The surface that the binder covers is mostly helical, with a short loop along one edge, and belongs to a mobilization protein from Bacteroidota, possibly a single domain of it.

The target's sequence is: METTRKRLPDRRSGHGALIRKVEQDHRNLVGLHRLLRSYACEPRTPAMFERRETLSQELDGIKANNQTLLKNLSERTQGDLQPEEQFRIQHRMCQDLENKIIAYIGDAKRSS

The binder is a nanobody, which starts as: EVKLVESGGGLVQPGGSLRLSCAASGSLSEMKYVGWYRQTPGKQRDLVADILGETDTEYGDSVKGRFTISRDNTKNTVYLQMNSLKPEDTAVYYCYGITRSNNGYWGQGTQVTVSS

Co-folded model of the target and the binder:
């Protein structure tokens, strides 16, 4: 990612806020992924194992999508939807996954 | 490959109702996100309603309380029930889906015209 600061508006200032929001979502998911892989969250049942594996696969995919969205925002790639709408959809998917991971972590700690 | 096909558009009087259908050629269960968007000439596509997963819905401000999105995986179809239609609802309505592999697909659109 390339960053430039100017006193007057330019093309990048319009997407700077969106870029920061996507970066925050990405950082949150990276942190949760690290917790998911921690010893404290080891699954004790086959069902919990499959649940953690599914979450890990979803994390890999959504992190890649965040990076693609960041690239598109910084390069001003035209899509079918406005950048704000692209972010709204992506952010909602990030929050849904964060909630699922937090629920798993809580369940894993209670059953260990 | 997933194809999305809209149907159910048409001409209706103000205050009337229509139900739009978005049929998926593959399994709808592979779609983690489905949304309805609408477009008038010269304008961008605007969110009408969407559903994330099976039950997590959002609506555009202008359609809240009048439109309902629903999902029927047994029929591989997402519906948009449109009640209390107004002339400003006139647009081409598009279905948009995102698969679990994060590929996005648009349908061809269906025209809705609300006119007396």
């Amino acid at each position: 990612m390339e960053t430039t600061r100017k006193r007057l508006p330019d093309r990048r200032s319009g997407h700077g806020a969106l870029i920061r929001k996507v970066e925050q979502d990405h950082r949150n998911l990276v942190g949760l992924h690290r917790l998911l892989r921690s010893y404290a969250c080891e699954p004790r049942t086959p069902a919990m194992f499959e649940r953690r594996e599914t979450l890990s696969q979803e994390l890999d995919g959504i992190k890649a999508n965040n990076q693609t969205l960041l690239k598109n925002l910084s390069e001003r790639t035209q899509g079918d939807l406005q950048p704000e709408e692209q972010f709204r959809i992506q952010h909602r998917m990030c929050q849904d996954l964060e909630n699922k991971i937090i629920a798993y972590i809580g369940d894993a700690k209670r059953s260990s | 490959e997933v194809k999305l096909v809209e149907s159910g558009g048409g001409l209706v009087q103000p205050g009337g109702s229509l139900r739009l259908s978005c049929a998926a050629s593959g399994s709808l269960s592979e779609m983690k996100y489905v949304g309805w968007y609408r477009q008038t000439p010269g304008k961008q596509r605007d969110l009408v309603a969407d559903i994330l997963g099976e039950t997590d819905t959002e609506y555009g401000d202008s359609v809240k309380g009048r439109f309902t999105i629903s999902r029927d995986n047994t029929k591989n179809t997402v519906y948009l029930q449109m009640n209390s239609l107004k002339p400003e609802d006139t647009a081409v309505y598009y279905c948009y889906g995102i698969t679990r592999s994060n590929n996005g697909y648009w349908g061809q659109g269906t025209q809705v015209t609300v006119s007396s």

Residues are numbered sequentially along each chain, without an antibody numbering scheme. All structures and effects on binding are computed by a model, and none is measured. Each round edits the incumbent, the best design so far, and is judged against it.

According to the structural model, changing leucine 52 to isoleucine in CDR2 decreases binding. Leu52 rests against the target's Arg92, Met93 and Asp96, whereas isoleucine misses Met93. Branching closer to the backbone may fit this patch less well.

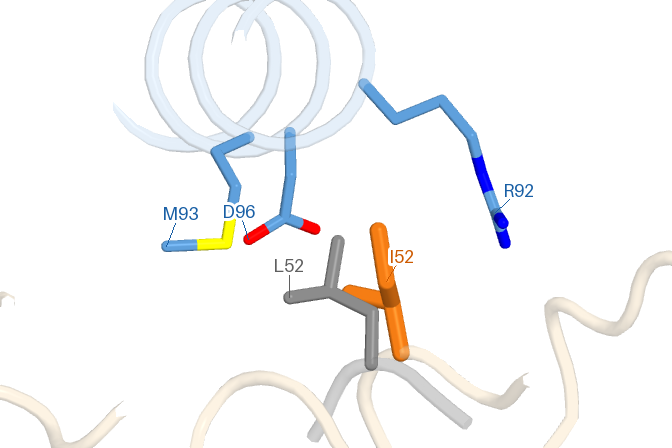
Leucine 52 to isoleucine beside the target's Arg92, Met93 and Asp96, with the old side chain gray, the new one orange and target residues blue. In every panel, a dashed line is a polar contact in that particular model; the text follows the consensus of the predictions, so the two can differ.

With leucine 52 to tryptophan, aspartate 56 to glutamine and threonine 57 to glutamate, engagement likely fades. Trp52 reaches the target's Ile89 but leaves Asp96, and Glu57 finds no steady partner. Gln56 only hydrogen-bonds to the target's Arg92, where aspartate formed a salt bridge, and the binder's Asp50 loses its bridge to that arginine too. Weaker charge pairing is a plausible cause.

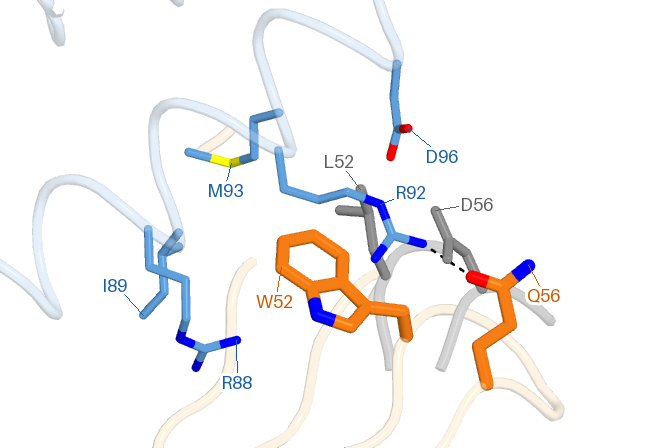
Leucine 52 to tryptophan and aspartate 56 to glutamine, near the target's Ile89, Arg92, Met93 and Asp96.

Under leucine 52 to glutamate, interaction is predicted to be strongly disfavoured. The model cannot place this variant reliably, but a carboxylate here would presumably suit neither the target's nonpolar Met93 nor its acidic Asp96.

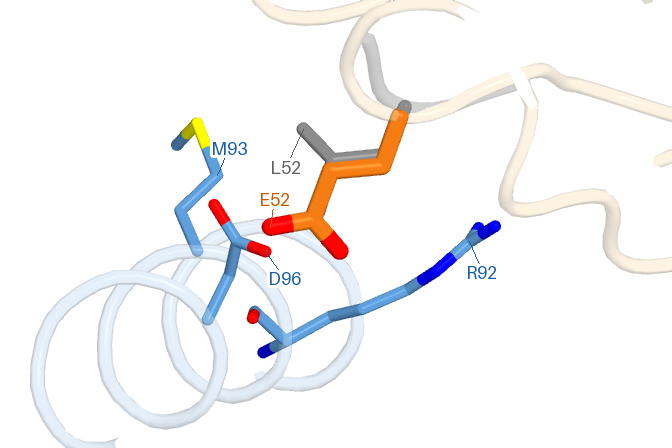
Leucine 52 to glutamate, laid onto the incumbent's pose near the target's Arg92, Met93 and Asp96.

With leucine 52 to histidine, aspartate 56 to serine and glutamate 58 to proline, affinity probably sinks far below the incumbent's. No dependable complex emerges. Besides replacing the leucine, these edits remove two acids that pair with the target's Arg92, one of which, Glu58, also bridges to Arg88.

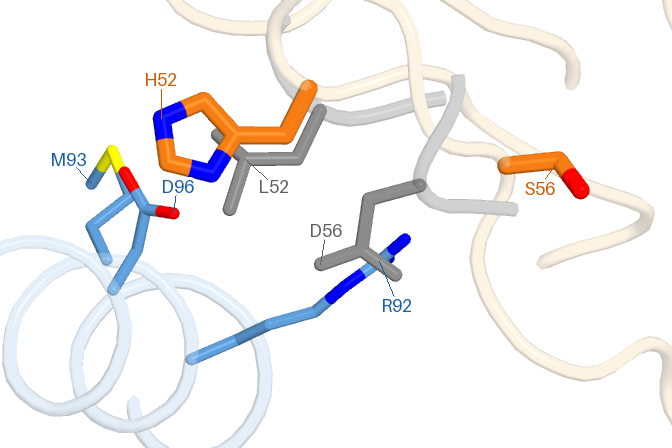
Leucine 52 to histidine and aspartate 56 to serine, laid onto the incumbent's pose near the target's Arg92, Met93 and Asp96.

Changing aspartate 50 to glutamate sharply decreases modelled binding and leaves the pose uncertain. Asp50, in CDR2, bridges the target's Arg88 and Arg92 while lying close to its Glu85. Since the charge is preserved, the extra methylene probably misplaces the carboxylate among these neighbours.

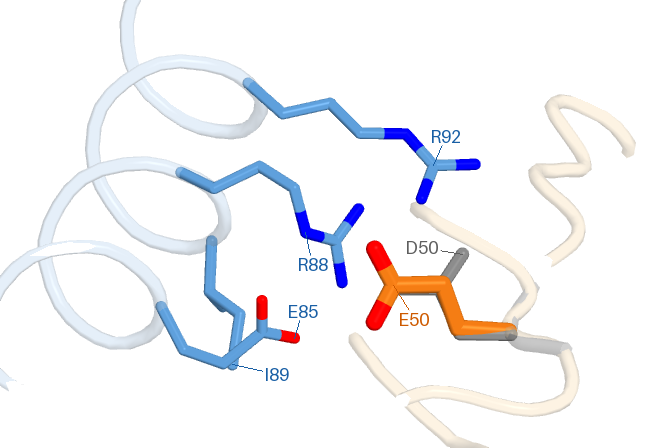
Aspartate 50 to glutamate, laid onto the incumbent's pose near the target's Glu85, Arg88 and Arg92.

With leucine 52 to proline, threonine 57 to asparagine and asparagine 102 to aspartate, engagement likely fades severely. Proline may distort CDR2, and the new charge in CDR3 replaces an amide that hydrogen-bonds to the target's Asn65. With no trustworthy structure, these effects cannot be separated.

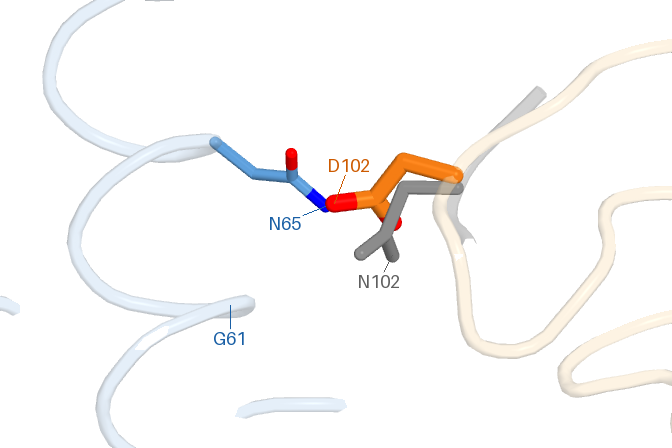
Asparagine 102 to aspartate, laid onto the incumbent's pose near the target's Gly61 and Asn65.

Under lysine 32 to isoleucine, tyrosine 33 to tryptophan and tyrosine 96 to histidine, interaction is expected to be heavily disfavoured. In CDR1, Trp33 keeps the contact with the target's Ile89, but Ile32 only grazes Met93, against which lysine lay. In CDR3, His96 likewise gives up most of the packing on the target's Leu81. Both shorter side chains seem to lack reach.

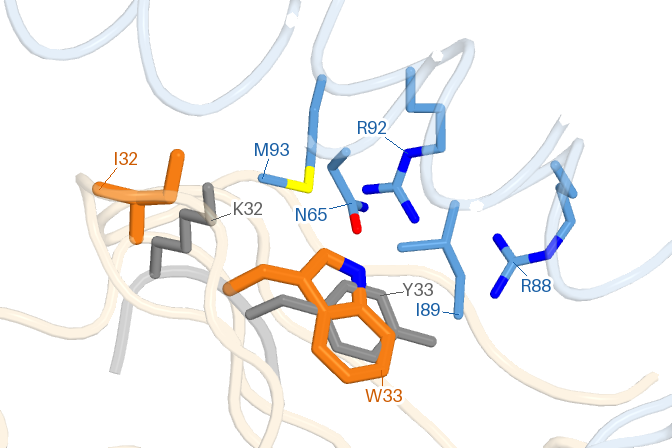
Tyrosine 33 to tryptophan and lysine 32 to isoleucine, near the target's Ile89 and Met93.

With tyrosine 96 to glutamate alone, affinity probably falls well below the incumbent's. The ring covered the target's Leu81, whereas glutamate only brushes Leu81 and Ile89. New hydrogen bonds elsewhere do not compensate, which suggests that this nonpolar spot needs a broad, uncharged partner.

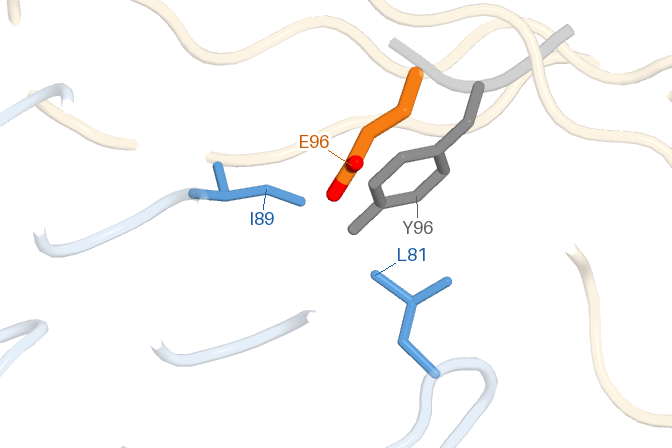
Tyrosine 96 to glutamate, near the target's Leu81 and Ile89.

In the model, combining tyrosine 33 to phenylalanine, aspartate 50 to leucine and leucine 52 to arginine greatly decreases binding. The pose is unresolved. Phe33 retains the ring that met the target's Ile89, but the other edits remove an acid and add a positive charge beside its Arg92, plausibly turning attraction into repulsion.

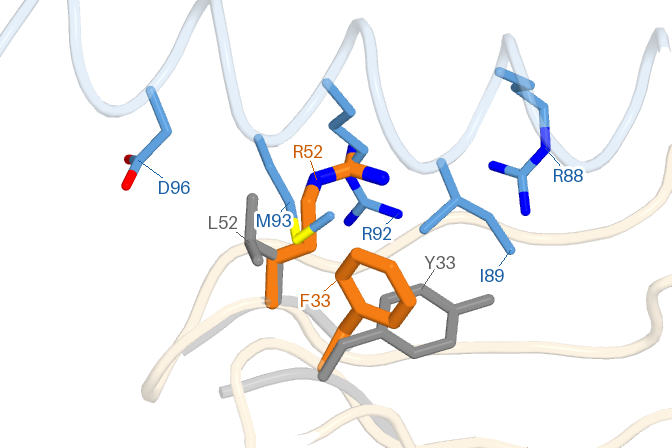
Tyrosine 33 to phenylalanine and leucine 52 to arginine, laid onto the incumbent's pose near the target's Ile89, Arg92 and Met93.

With tyrosine 33 to tryptophan, aspartate 56 to tryptophan and tyrosine 96 to valine, engagement likely drops steeply. No arrangement is convincing, although Trp56 cannot form the salt bridge to the target's Arg92, and valine may be too small to cover Leu81.

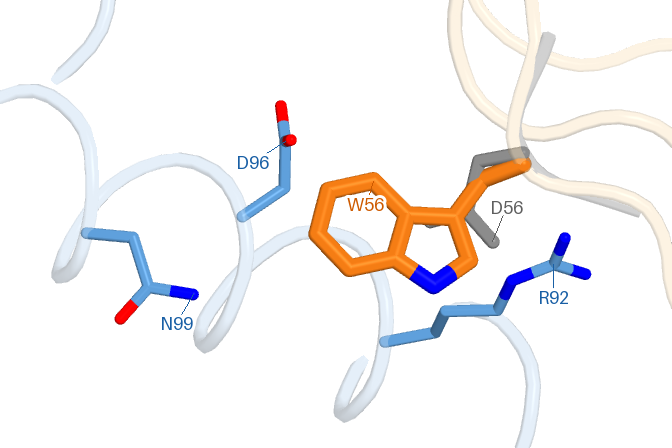
Aspartate 56 to tryptophan, laid onto the incumbent's pose near the target's Arg92, Asp96 and Asn99.

Under threonine 57 to tyrosine, interaction is predicted to be essentially unaffected. Both side chains scarcely meet the target's Arg92, so this CDR2 position appears peripheral. Framework residues Gln44 and Arg45 gain polar contacts with the target's loop to no evident benefit, and the incumbent stays.

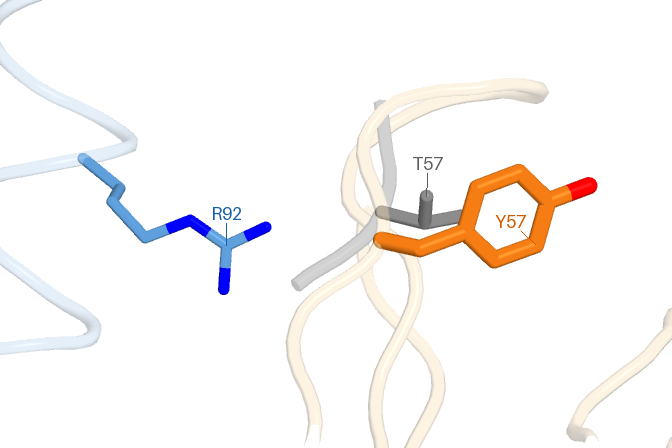
Threonine 57 to tyrosine, beside the target's Arg92.

With aspartate 50 to tyrosine, leucine 52 to isoleucine and aspartate 56 to serine, affinity probably sinks far beneath the incumbent's. The model settles on no pose. An edit already unfavourable alone is joined here by the loss of two acids around the target's Arg92, which may explain the steeper decline.

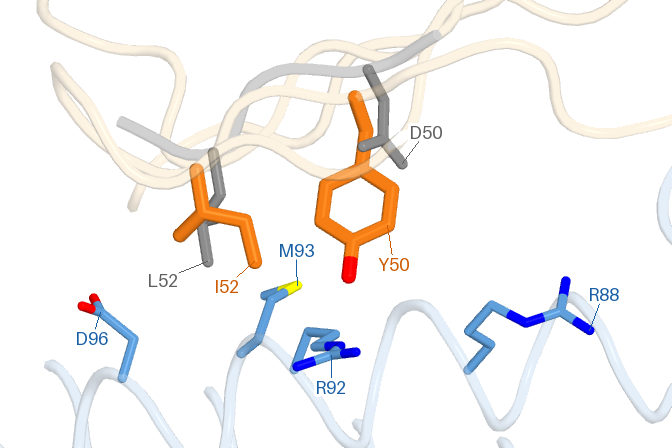
Leucine 52 to isoleucine and aspartate 50 to tyrosine, near the target's Arg88, Arg92 and Met93.

According to the model, changing asparagine 102 to glutamine increases binding. Asn102 packed against and hydrogen-bonded to the target's Asn65. The longer glutamine keeps a hydrogen bond there, now involving backbone, and lies against Gly61 and Ile62, so added reach seems to help. The binder's Lys32 also gains salt bridges to the target's Glu58 and Asp96, despite nearing its Lys100. This variant becomes the incumbent.

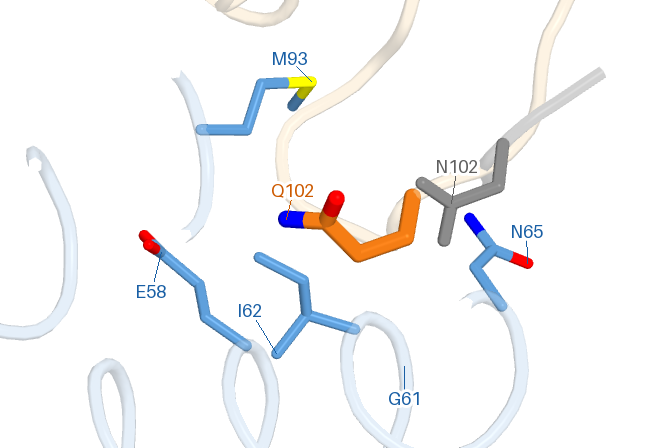
Asparagine 102 to glutamine, near the target's Gly61, Ile62 and Asn65.

With arginine 100 to tyrosine, glutamine 102 to phenylalanine and glycine 104 to histidine, all in CDR3, engagement likely intensifies. Tyr100 trades a salt bridge to the target's Glu58 for packing, and removes a positive charge near its Lys100. Phe102 spreads over Glu58, Gly61, Ile62, Asn65 and Met93, where the glycine may leave room for a flat ring. His104 hydrogen-bonds to Asn65, whereas Gly104 had no stable contact. The three edits share the credit and pass into the new incumbent.

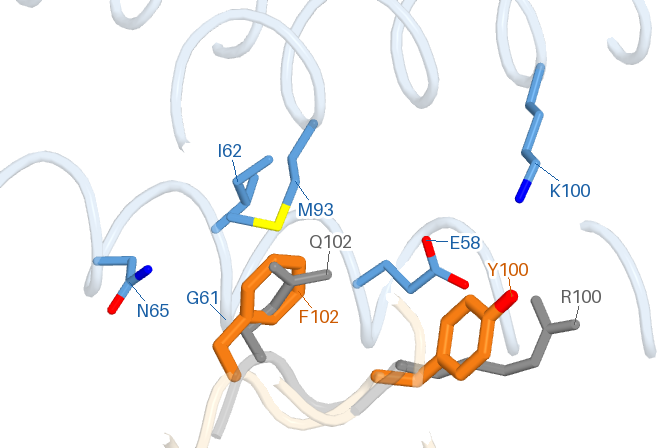
Glutamine 102 to phenylalanine and arginine 100 to tyrosine, near the target's Glu58, Gly61, Ile62, Asn65 and Met93.

Under isoleucine 51 to alanine, leucine 52 to aspartate and tyrosine 96 to glutamine, interaction is predicted to be markedly disfavoured. Ala51 loses only a marginal contact. Asp52 gains a salt bridge to the target's Arg92, but abandons Met93 and sits near the like charge of Asp96, while Gln96 leaves the target's Leu81. An extra ion pair apparently cannot offset these costs.

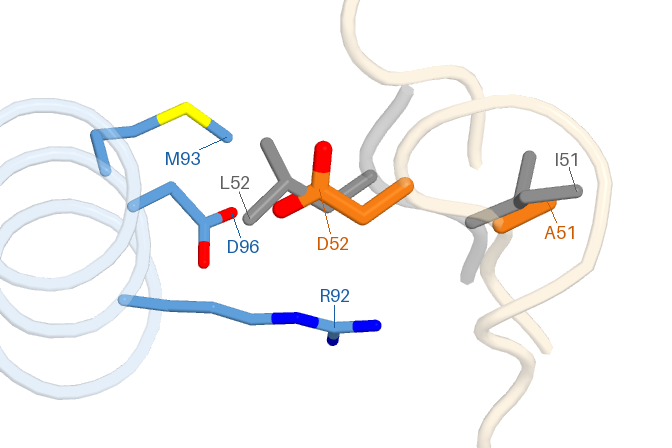
Leucine 52 to aspartate and isoleucine 51 to alanine, near the target's Arg92, Met93 and Asp96.

With aspartate 50 to tryptophan, affinity probably drops far below the incumbent's. The indole lies against the target's Arg92, but the salt bridges from this position to Arg88 and Arg92 vanish. The binder's Asp56 and Glu58 each lose a contact with Arg92 as well, suggesting that bulk here disturbs the whole acidic cluster.

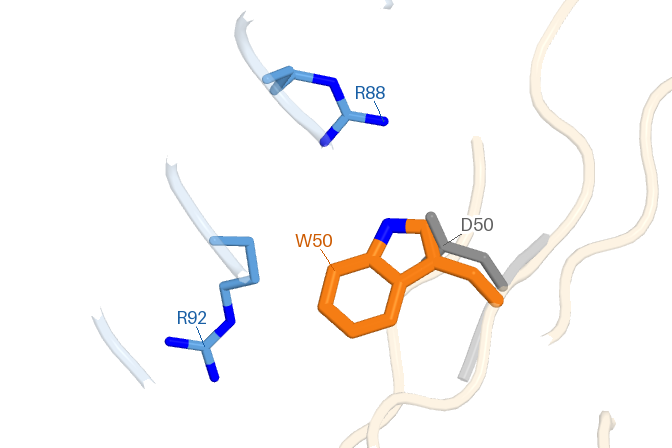
Aspartate 50 to tryptophan, near the target's Arg88 and Arg92.

Changing isoleucine 98 to methionine in CDR3 greatly decreases computed binding. Both residues pack against the target's Met93, so the direct contact does not explain the result. Phe102, however, loses the target's Glu58, and His104 its hydrogen bond to Asn65. The stiffer isoleucine may help hold the loop in shape.

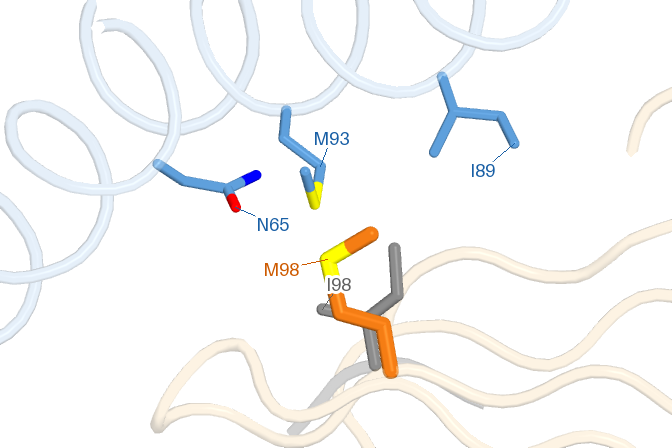
Isoleucine 98 to methionine, near the target's Asn65, Ile89 and Met93.

The best design overall carries arginine 100 to tyrosine, asparagine 102 to phenylalanine (by way of glutamine) and glycine 104 to histidine. It has a confidently modelled interface and is predicted to bind far better than the start.

Its sequence is: EVKLVESGGGLVQPGGSLRLSCAASGSLSEMKYVGWYRQTPGKQRDLVADILGETDTEYGDSVKGRFTISRDNTKNTVYLQMNSLKPEDTAVYYCYGITYSFNHYWGQGTQVTVSS

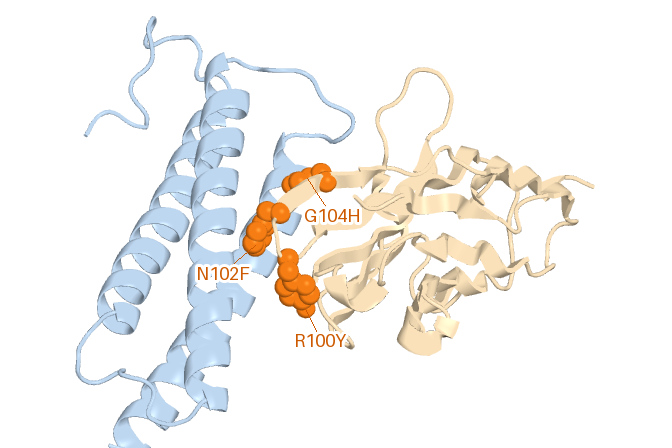
The final complex, with the target pale blue, the binder pale orange and side chains that differ from the start as orange spheres.

Against this target, the predictions favour an acidic cluster at binder positions 50, 56 and 58 facing Arg88 and Arg92, with the short aspartate at 50. They favour leucine at 52 and isoleucine at 98 against the target's Met93, and tyrosine at 96 over its Leu81, alongside the unedited framework residues Tyr37 and Trp106. The predicted gains come from CDR3, where aromatic side chains at 100 and 102 and a hydrogen-bonding histidine at 104 together cover the target's helix from Glu58 to Asn65. Binder position 57 tolerates a larger ring without benefit. The predictions argue against lengthening or neutralising Asp50, placing acids at 52 or 96, and assuming that a similar nonpolar side chain will serve at 52 or 98.